# Designing a minibinder for ribosomal RNA small subunit methyltransferase E

The target is ribosomal RNA small subunit methyltransferase E.

Target sequence: MGMHAILRRFYLPKEKIDREAVITGDELHYLRDVLRLKIGDKIEITNGVGHLYHGFLSSIGKTRALVRIEKRIFTSPPKVKIYLCPAFLKTKAMDLIIQKATELGTWGLYVCLTDYTVPILKNKEKKIMRWKKIAISALKQSGNNYLPQIGIMSFKEAISKAKGLKLIAIGPREGKATPVISYLNSSSREIWICIGPEGGFTDEEIWWAKQNRFIPVSLSPYILRSETAAVAVLSIVHAYYNCH

Starting binder sequence: MTVKERFKRAYKRKRAAAKVFVKAFNKIEREGDPNSPEYKRSKAEAQKQYAKYLKAAARYKKWVKRLQKRNGRQ

In silico complex, binder last:
Amino acid sequence: MGMHAILRRFYLPKEKIDREAVITGDELHYLRDVLRLKIGDKIEITNGVGHLYHGFLSSIGKTRALVRIEKRIFTSPPKVKIYLCPAFLKTKAMDLIIQKATELGTWGLYVCLTDYTVPILKNKEKKIMRWKKIAISALKQSGNNYLPQIGIMSFKEAISKAKGLKLIAIGPREGKATPVISYLNSSSREIWICIGPEGGFTDEEIWWAKQNRFIPVSLSPYILRSETAAVAVLSIVHAYYNCH
Amino acid sequence: MTVKERFKRAYKRKRAAAKVFVKAFNKIEREGDPNSPEYKRSKAEAQKQYAKYLKAAARYKKWVKRLQKRNGRQ
Repeated sequence: MGMHAILRRFYLPKEKIDREAVITGDELHYLRDVLRLKIGDKIEITNGVGHLYHGFLSSIGKTRALVRIEKRIFTSPPKVKIYLCPAFLKTKAMDLIIQKATELGTWGLYVCLTDYTVPILKNKEKKIMRWKKIAISALKQSGNNYLPQIGIMSFKEAISKAKGLKLIAIGPREGKATPVISYLNSSSREIWICIGPEGGFTDEEIWWAKQNRFIPVSLSPYILRSETAAVAVLSIVHAYYNCH
Repeated sequence: MTVKERFKRAYKRKRAAAKVFVKAFNKIEREGDPNSPEYKRSKAEAQKQYAKYLKAAARYKKWVKRLQKRNGRQ
């Protein structure tokens, strides 16, 4: 058993896997046609809710592959659950946020629609499905065993749902704010972070957030792109709680 | 005007009213003595502007519902 064994990670959203896992569909294509794994090859399976399974391929067929499970490991959820509420952005920026937030252990991602966008946006289910695929890929590549919750809601719904430490990132044009690091503390259990669109939050949005006990925070003296702000704040928070 | 055009107009009016009421409430934060005539006048003005905002917001919600009906789903 070598320390350099290549561990191939697959996603199977079953809450419980006993002795055998069945791999089908896109995961089977990846296993057979892309990675070209053979019977006896070692693989990992995550269910996205904390379980990690080690096993080996026991059969490979046209419609399914079978994995004999050898070991099951439960990874405890993080003590501090981080929720990101990014504004709805163009495809490339949104994809980047979903990918990096998953790598950084974000517990939930609630993409926020502006009042202007809510009645016009179409194909919500398709967007959520696309983002979930991106998150699953990031989950497998990063070694994270918790798939973030992904949803779409209005800004007002998001700020009313939030609990715990509530932060709204504002830039230099939106007003003065204390650096985000000043508000991080060891007593937090949930952290909710709102990130605005390229044009920033409106005065009304900031006012409503404040009425719901959100704290305006600064990430930089410079103007950041929205996707930059999202990754930056997640990196700061993740480092504070998970890298000490 | 179309439903979409009326929605856009209602949204713009709601946003304009929001700027006014937010500015009025921010002015109260700068008043020192809550019993002063200046504080009481600023509070009354902020409440007046908030009431105007609520009317604009109700009209906006009406047109949101109408635009959503026209789109049929989503």

All structures here are computed, and so is every verdict on whether a swap strengthens, weakens or maintains binding; nothing is measured.

## The central stretch of binder helix 1

Step 1 swaps the binder's Tyr11 to Trp and Val22 to Thr, both in helix 1. Tyr11 rests against the target's loop residues Asp115 and Tyr116, and Val22 against its helical residues Asp203 and Trp207. Predicted binding is much weaker, and the variant has no reliable placement on the target. The larger ring may fit poorly, or threonine's hydroxyl may spoil a nonpolar contact.

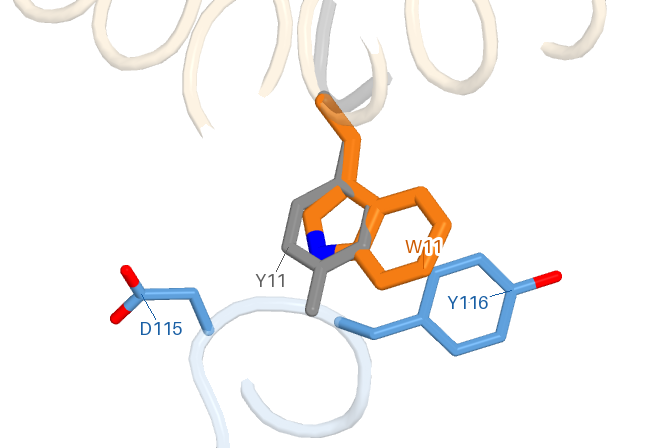
Tyr11 to Trp, overlaid on the earlier pose near target Asp115 and Tyr116, with the old side chain gray, the new one orange and target residues blue. In every panel, a dashed line is a polar contact in that particular model; the text goes by what most predictions agree on, which may be fewer bonds.

Step 2, again from the starting design, swaps Ala18 to Ser in helix 1 and Tyr50 to Arg in helix 2. Ala18 lies against target Glu204, while Tyr50 grazes target Trp208. Predicted affinity decreases sharply, leaving no dependable model of the complex. Both swaps add polarity, and serine favors helices less than alanine does, so either could be responsible.

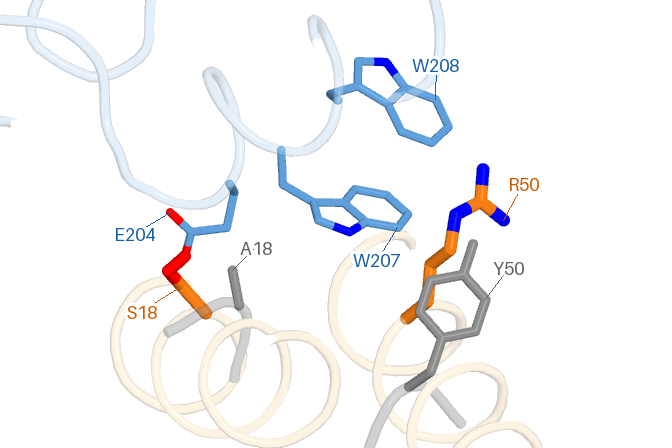
Ala18 to Ser and Tyr50 to Arg, with target Glu204, Trp207 and Trp208.

## The outer ends and middle of the binder's helices

Step 3 swaps Val64 to Ala in helix 2, where the valine only brushes target Pro119. The swap is predicted to boost binding, and this design becomes the running best. Ala64 sits against Pro119 more fully than valine does. A smaller side chain probably lets the helix settle closer, and alanine is also the better helix former.

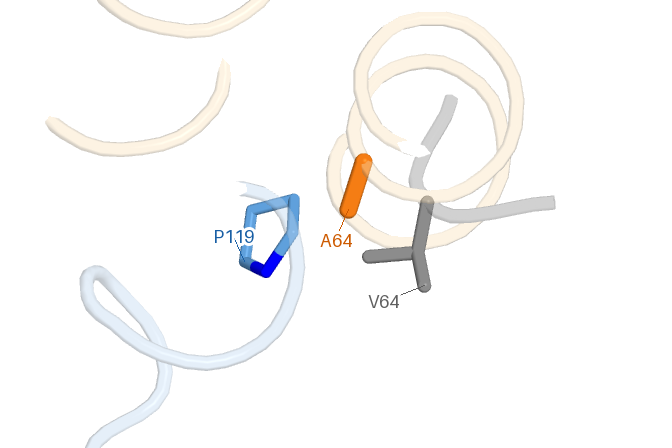
Val64 to Ala beside target Pro119.

Step 4 swaps Lys4 to Phe near the start of helix 1, where the lysine makes no lasting contact with the target. Predicted affinity is far lower than for the running best, and the binding arrangement becomes uncertain. The contacts do not explain this loss.

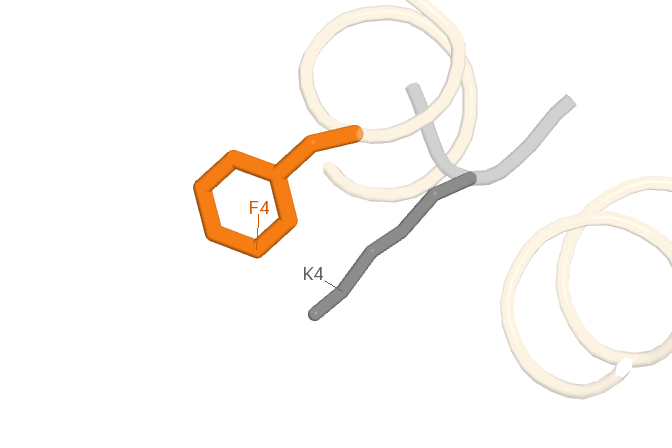
Lys4 to Phe, with no target residue near enough to draw.

Step 5 swaps Tyr53 to Val and Asn71 to Leu in helix 2. Tyr53 leans on target Glu204 and hydrogen bonds to it, and Asn71 lies against the target's loop residue Lys122. The pair is predicted to diminish binding greatly, with no trustworthy pose. Valine has neither tyrosine's reach nor its hydroxyl, a plausible cause, although this step cannot separate the two swaps.

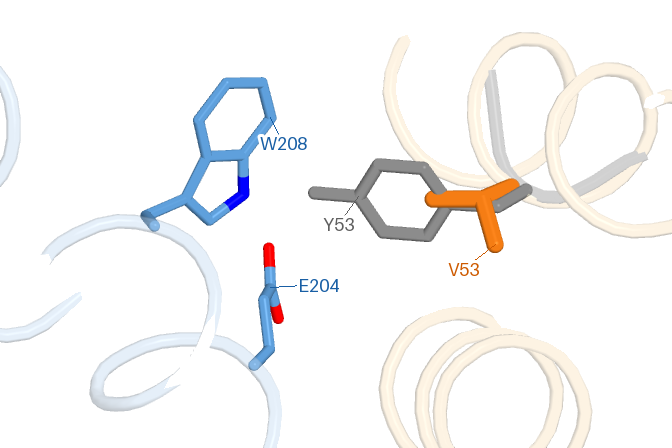
Tyr53 to Val, overlaid on the earlier pose near target Glu204 and Trp208.

Step 6 combines Lys8 to Glu in helix 1 with Asn71 to Leu. Lys8 makes only glancing contact with target Tyr116, and Asn71 rests on Lys122. Predicted binding is stronger, so both swaps join Ala64 in the running best. Glu8 forms a hydrogen bond with Tyr116, and Leu71 keeps the contact with Lys122. A carboxylate is a good partner for a tyrosine hydroxyl, and leucine suits the hydrocarbon stem of lysine, so either may contribute. Since Leu71 is tolerated here, Val53 looks the likelier problem in step 5.

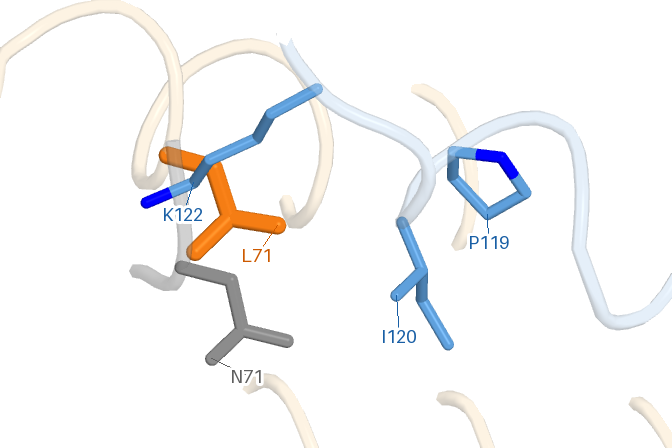
Asn71 to Leu among target Pro119, Ile120 and Lys122.

## Around the target's Tyr116 and Pro119

Step 7 swaps Tyr11 to Ile and Ala64 to Leu. Tyr11 covers target Asp115 and Tyr116, and Ala64 meets target Pro119. Predicted affinity decreases steeply, and no convincing complex emerges. Isoleucine lacks the flat face of an aromatic ring, while leucine puts bulk where step 3 suggests that less is preferable.

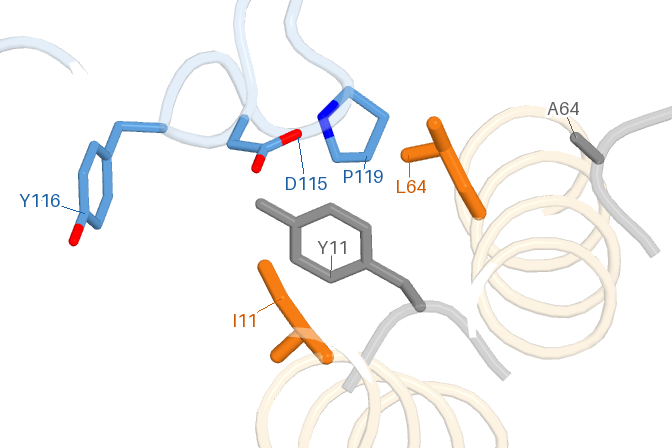
Tyr11 to Ile and Ala64 to Leu, with target Asp115, Tyr116 and Pro119.

Step 8 swaps Tyr11 to Thr and Phe25 to Leu. The tyrosine lies on target Asp115 and Tyr116, and the phenylalanine, farther along helix 1, on target Trp207. Predicted binding is far weaker, and the binder's position is unresolved. Each swap takes a ring away from an aromatic partner, so lost contact surface at either site could account for this.

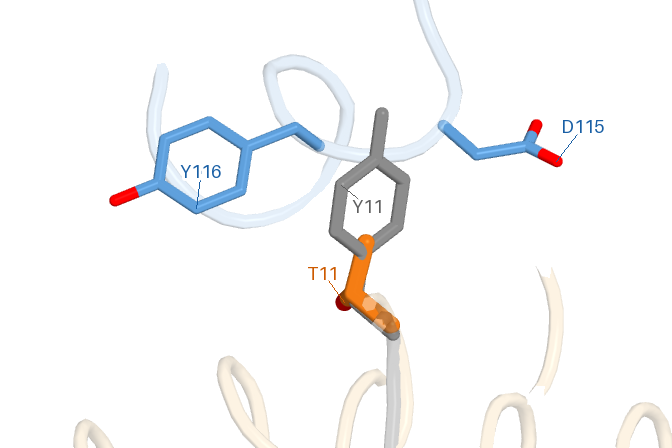
Tyr11 to Thr, overlaid on the earlier pose near target Asp115 and Tyr116.

Step 9 swaps Leu67 to Glu in helix 2, where the leucine presses against target Pro119. Predicted affinity is lower, and the running best stands. Glu67 loses that contact and only skims target Ile120, which the binder's Leu71 now also meets. Proline and isoleucine offer a nonpolar surface, which probably gives a carboxylate little in return for the water it displaces.

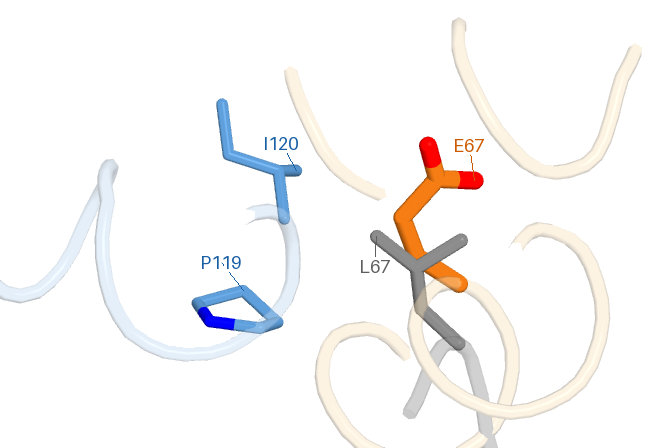
Leu67 to Glu beside target Pro119 and Ile120.

Step 10 swaps Glu8 to Trp and Asn26 to Tyr in helix 1. Glu8 hydrogen bonds to target Tyr116, while Asn26 just reaches target Trp207. Together the swaps are predicted to diminish binding severely, and the model gives no firm pose. Losing the carboxylate may matter, or either large ring may crowd the edge of the interface.

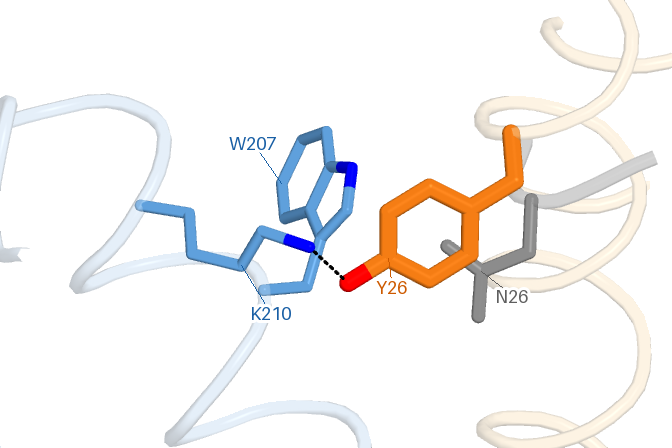
Asn26 to Tyr near target Trp207 and Lys210.

Step 11 swaps Tyr11 to Arg and Gln68 to Glu. Tyr11 sits on target Asp115 and Tyr116, and Gln68, in helix 2, on target Pro119. Predicted affinity is much lower, with no credible bound arrangement. Arginine could in principle pair with Asp115, but it may be a poor substitute for the ring's shape. Glu68 also puts a charge by Pro119, as Glu67 does in step 9.

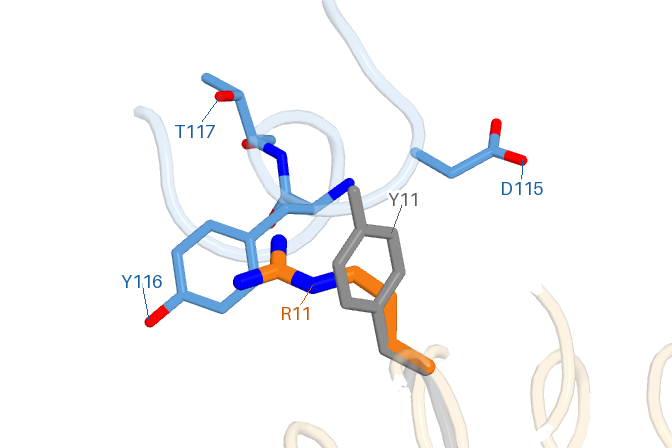
Tyr11 to Arg, overlaid on the earlier pose near target Asp115, Tyr116 and Thr117.

Step 12 swaps Phe7 to Tyr in helix 1, adding a hydroxyl to a ring that contacts target Tyr116 and Pro119. Predicted binding is much weaker. Tyr7 keeps those contacts and gains a hydrogen bond to the backbone of Tyr116. Elsewhere, the binder's Leu71 meets target Ile120 and makes a backbone hydrogen bond with Lys122, while its Lys14 no longer nestles against target Asp115. Accommodating the hydroxyl may shift the binder unfavorably, though the contacts hardly explain so large a drop. Extra hydrogen bonds need not raise predicted affinity.

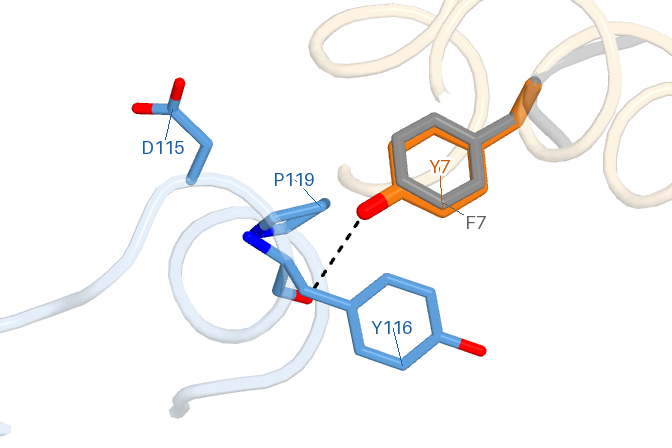
Phe7 to Tyr, with the old binder overlaid on the new pose near target Asp115, Tyr116 and Pro119.

Step 13 swaps Phe7 to Glu and Ala18 to Met. Phe7 spans target Tyr116 and Pro119, and Ala18 faces target Glu204. Predicted affinity decreases greatly, and the binder cannot be placed with confidence. Taken with step 12, this suggests that position 7 prefers a wholly nonpolar ring, but methionine may also be too long for the space at position 18.

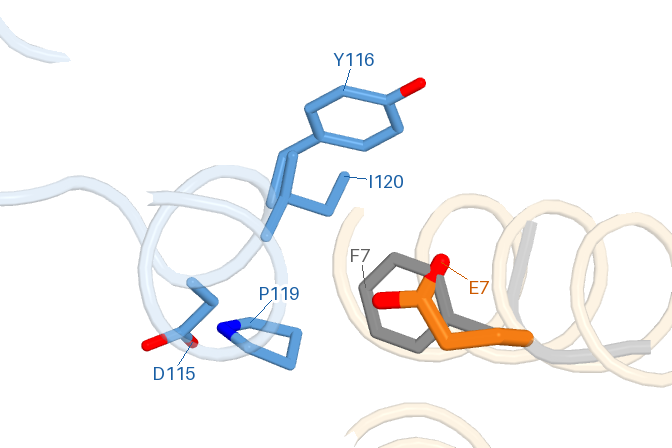
Phe7 to Glu, overlaid on the earlier pose near target Asp115, Tyr116, Pro119 and Ile120.

## The target's acidic residues and tryptophans

Step 14 swaps Tyr50 to Phe and Leu54 to Glu in helix 2. Tyr50 by now rests on target Trp208, whereas Leu54 has no persistent target partner. Predicted affinity increases, and both swaps enter the running best. Phe50 retains the Trp208 contact, so the hydroxyl appears dispensable, and Glu54 stays clear of the target. Glutamate may suit that position on a lysine-rich binder, but the contacts do not reveal which swap helps.

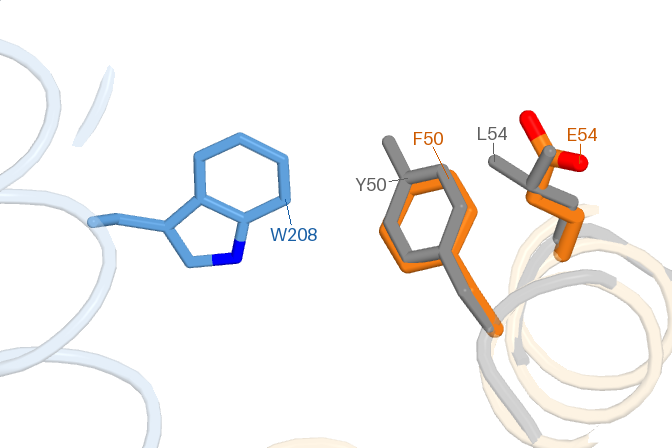
Tyr50 to Phe and Leu54 to Glu, with target Trp208.

Step 15 swaps Tyr53 to Asp, replacing the ring that lies on target Glu204 and hydrogen bonds to it. This single swap is predicted to diminish binding drastically, and no reliable pose remains. Aspartate, like valine in step 5, is probably too short to reproduce the tyrosine's contacts, and its negative charge may also repel Glu204.

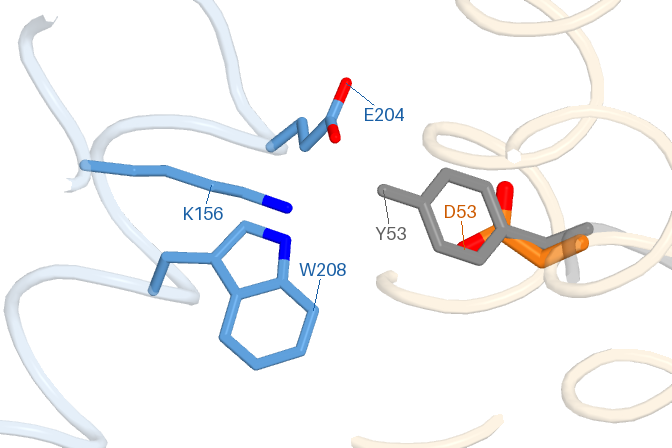
Tyr53 to Asp, overlaid on the earlier pose near target Lys156, Glu204 and Trp208.

Step 16 swaps Lys12 to Arg in helix 1 and Tyr60 to Trp in helix 2. Lys12 has no regular contact with the target, while Tyr60 lies against target Asp115 and hydrogen bonds to its backbone. Predicted binding is essentially unchanged, and neither swap is carried forward. Arg12 also stays off the target, and Trp60 reproduces both interactions, presumably because its ring NH can stand in for the hydroxyl as a donor.

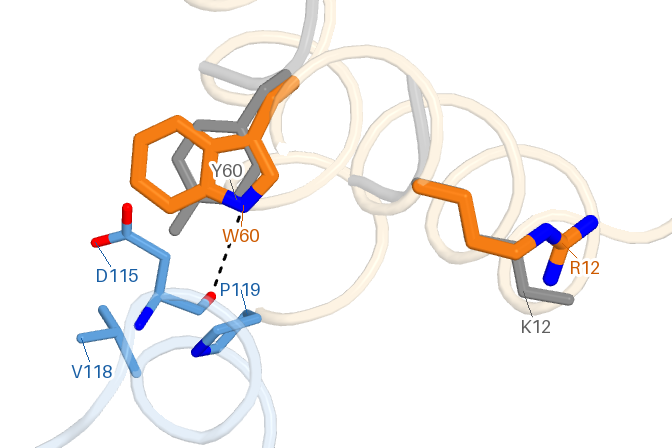
Tyr60 to Trp and Lys12 to Arg, with target Asp115, Val118 and Pro119.

Step 17 swaps Val22 to Ala and Leu71 to Arg. Val22 touches target Asp203 and Trp207, and Leu71 now lies on target Ile120. Predicted affinity is far lower, and the complex is poorly defined. Alanine may leave a gap by Trp207, or arginine may be ill suited to a nonpolar site near the target's positively charged Lys122.

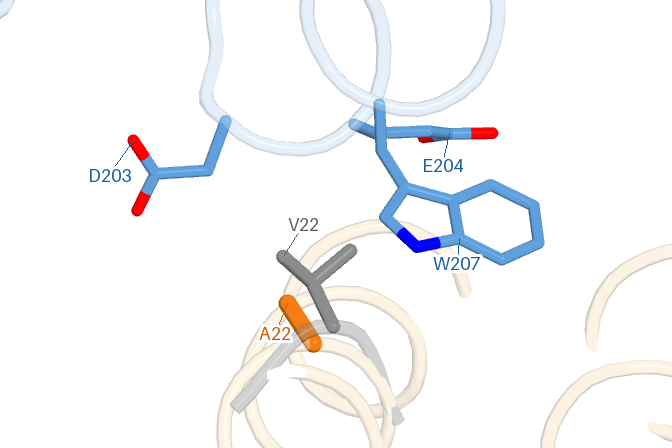
Val22 to Ala, overlaid on the earlier pose near target Asp203, Glu204 and Trp207.

## The whole interface

The best design overall comes from step 14 and carries Lys8 to Glu, Tyr50 to Phe, Leu54 to Glu, Val64 to Ala and Asn71 to Leu. Its predicted binding is much stronger than that of the starting design, and its interface is modelled with confidence.

Final binder sequence: MTVKERFERAYKRKRAAAKVFVKAFNKIEREGDPNSPEYKRSKAEAQKQFAKYEKAAARYKKWAKRLQKRLGRQ

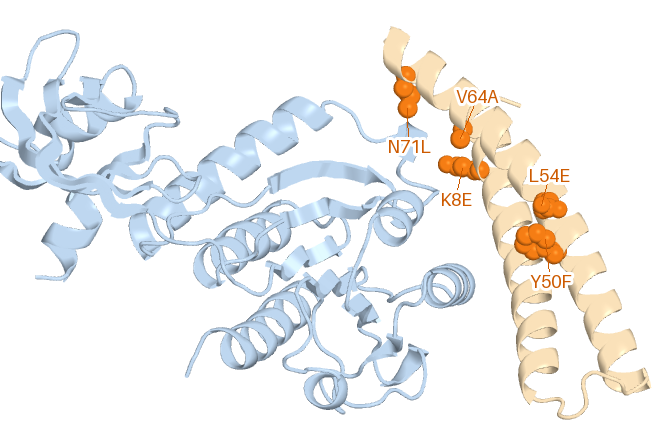
The final complex, with the target pale blue, the binder pale orange and side chains that differ from the start as orange spheres.

Against the target's Tyr116, Pro119 and Ile120, the predictions favor close, mostly nonpolar packing: the binder's Phe7 without a hydroxyl, a small Ala64 and a hydrophobic Leu67, each supported by a single swap. Gln68 and Leu71 complete this patch, and Glu8 hydrogen bonds to Tyr116. They also favor keeping Tyr11 over the target's Asp115 and Tyr116, although every replacement there comes with a second swap. Position 60 accepts tyrosine or tryptophan, both rings that can donate a hydrogen bond to the Asp115 backbone.

At the target's Glu204, the predictions favor the binder's long, hydrogen-bonding Tyr53, with a small Ala18 nearby. The binder's Lys14, never swapped, forms salt bridges to both Asp115 and Glu204. The target's Trp207 is met by the binder's nonpolar Phe21, Val22 and Phe25, and its Trp208 by Phe50.

The predictions argue against negative charge beside the target's Pro119 or Glu204, added polarity at binder position 7, and replacing interface rings with short side chains. They also warn against assuming that a residue outside the interface, such as the binder's Lys4, can be swapped freely.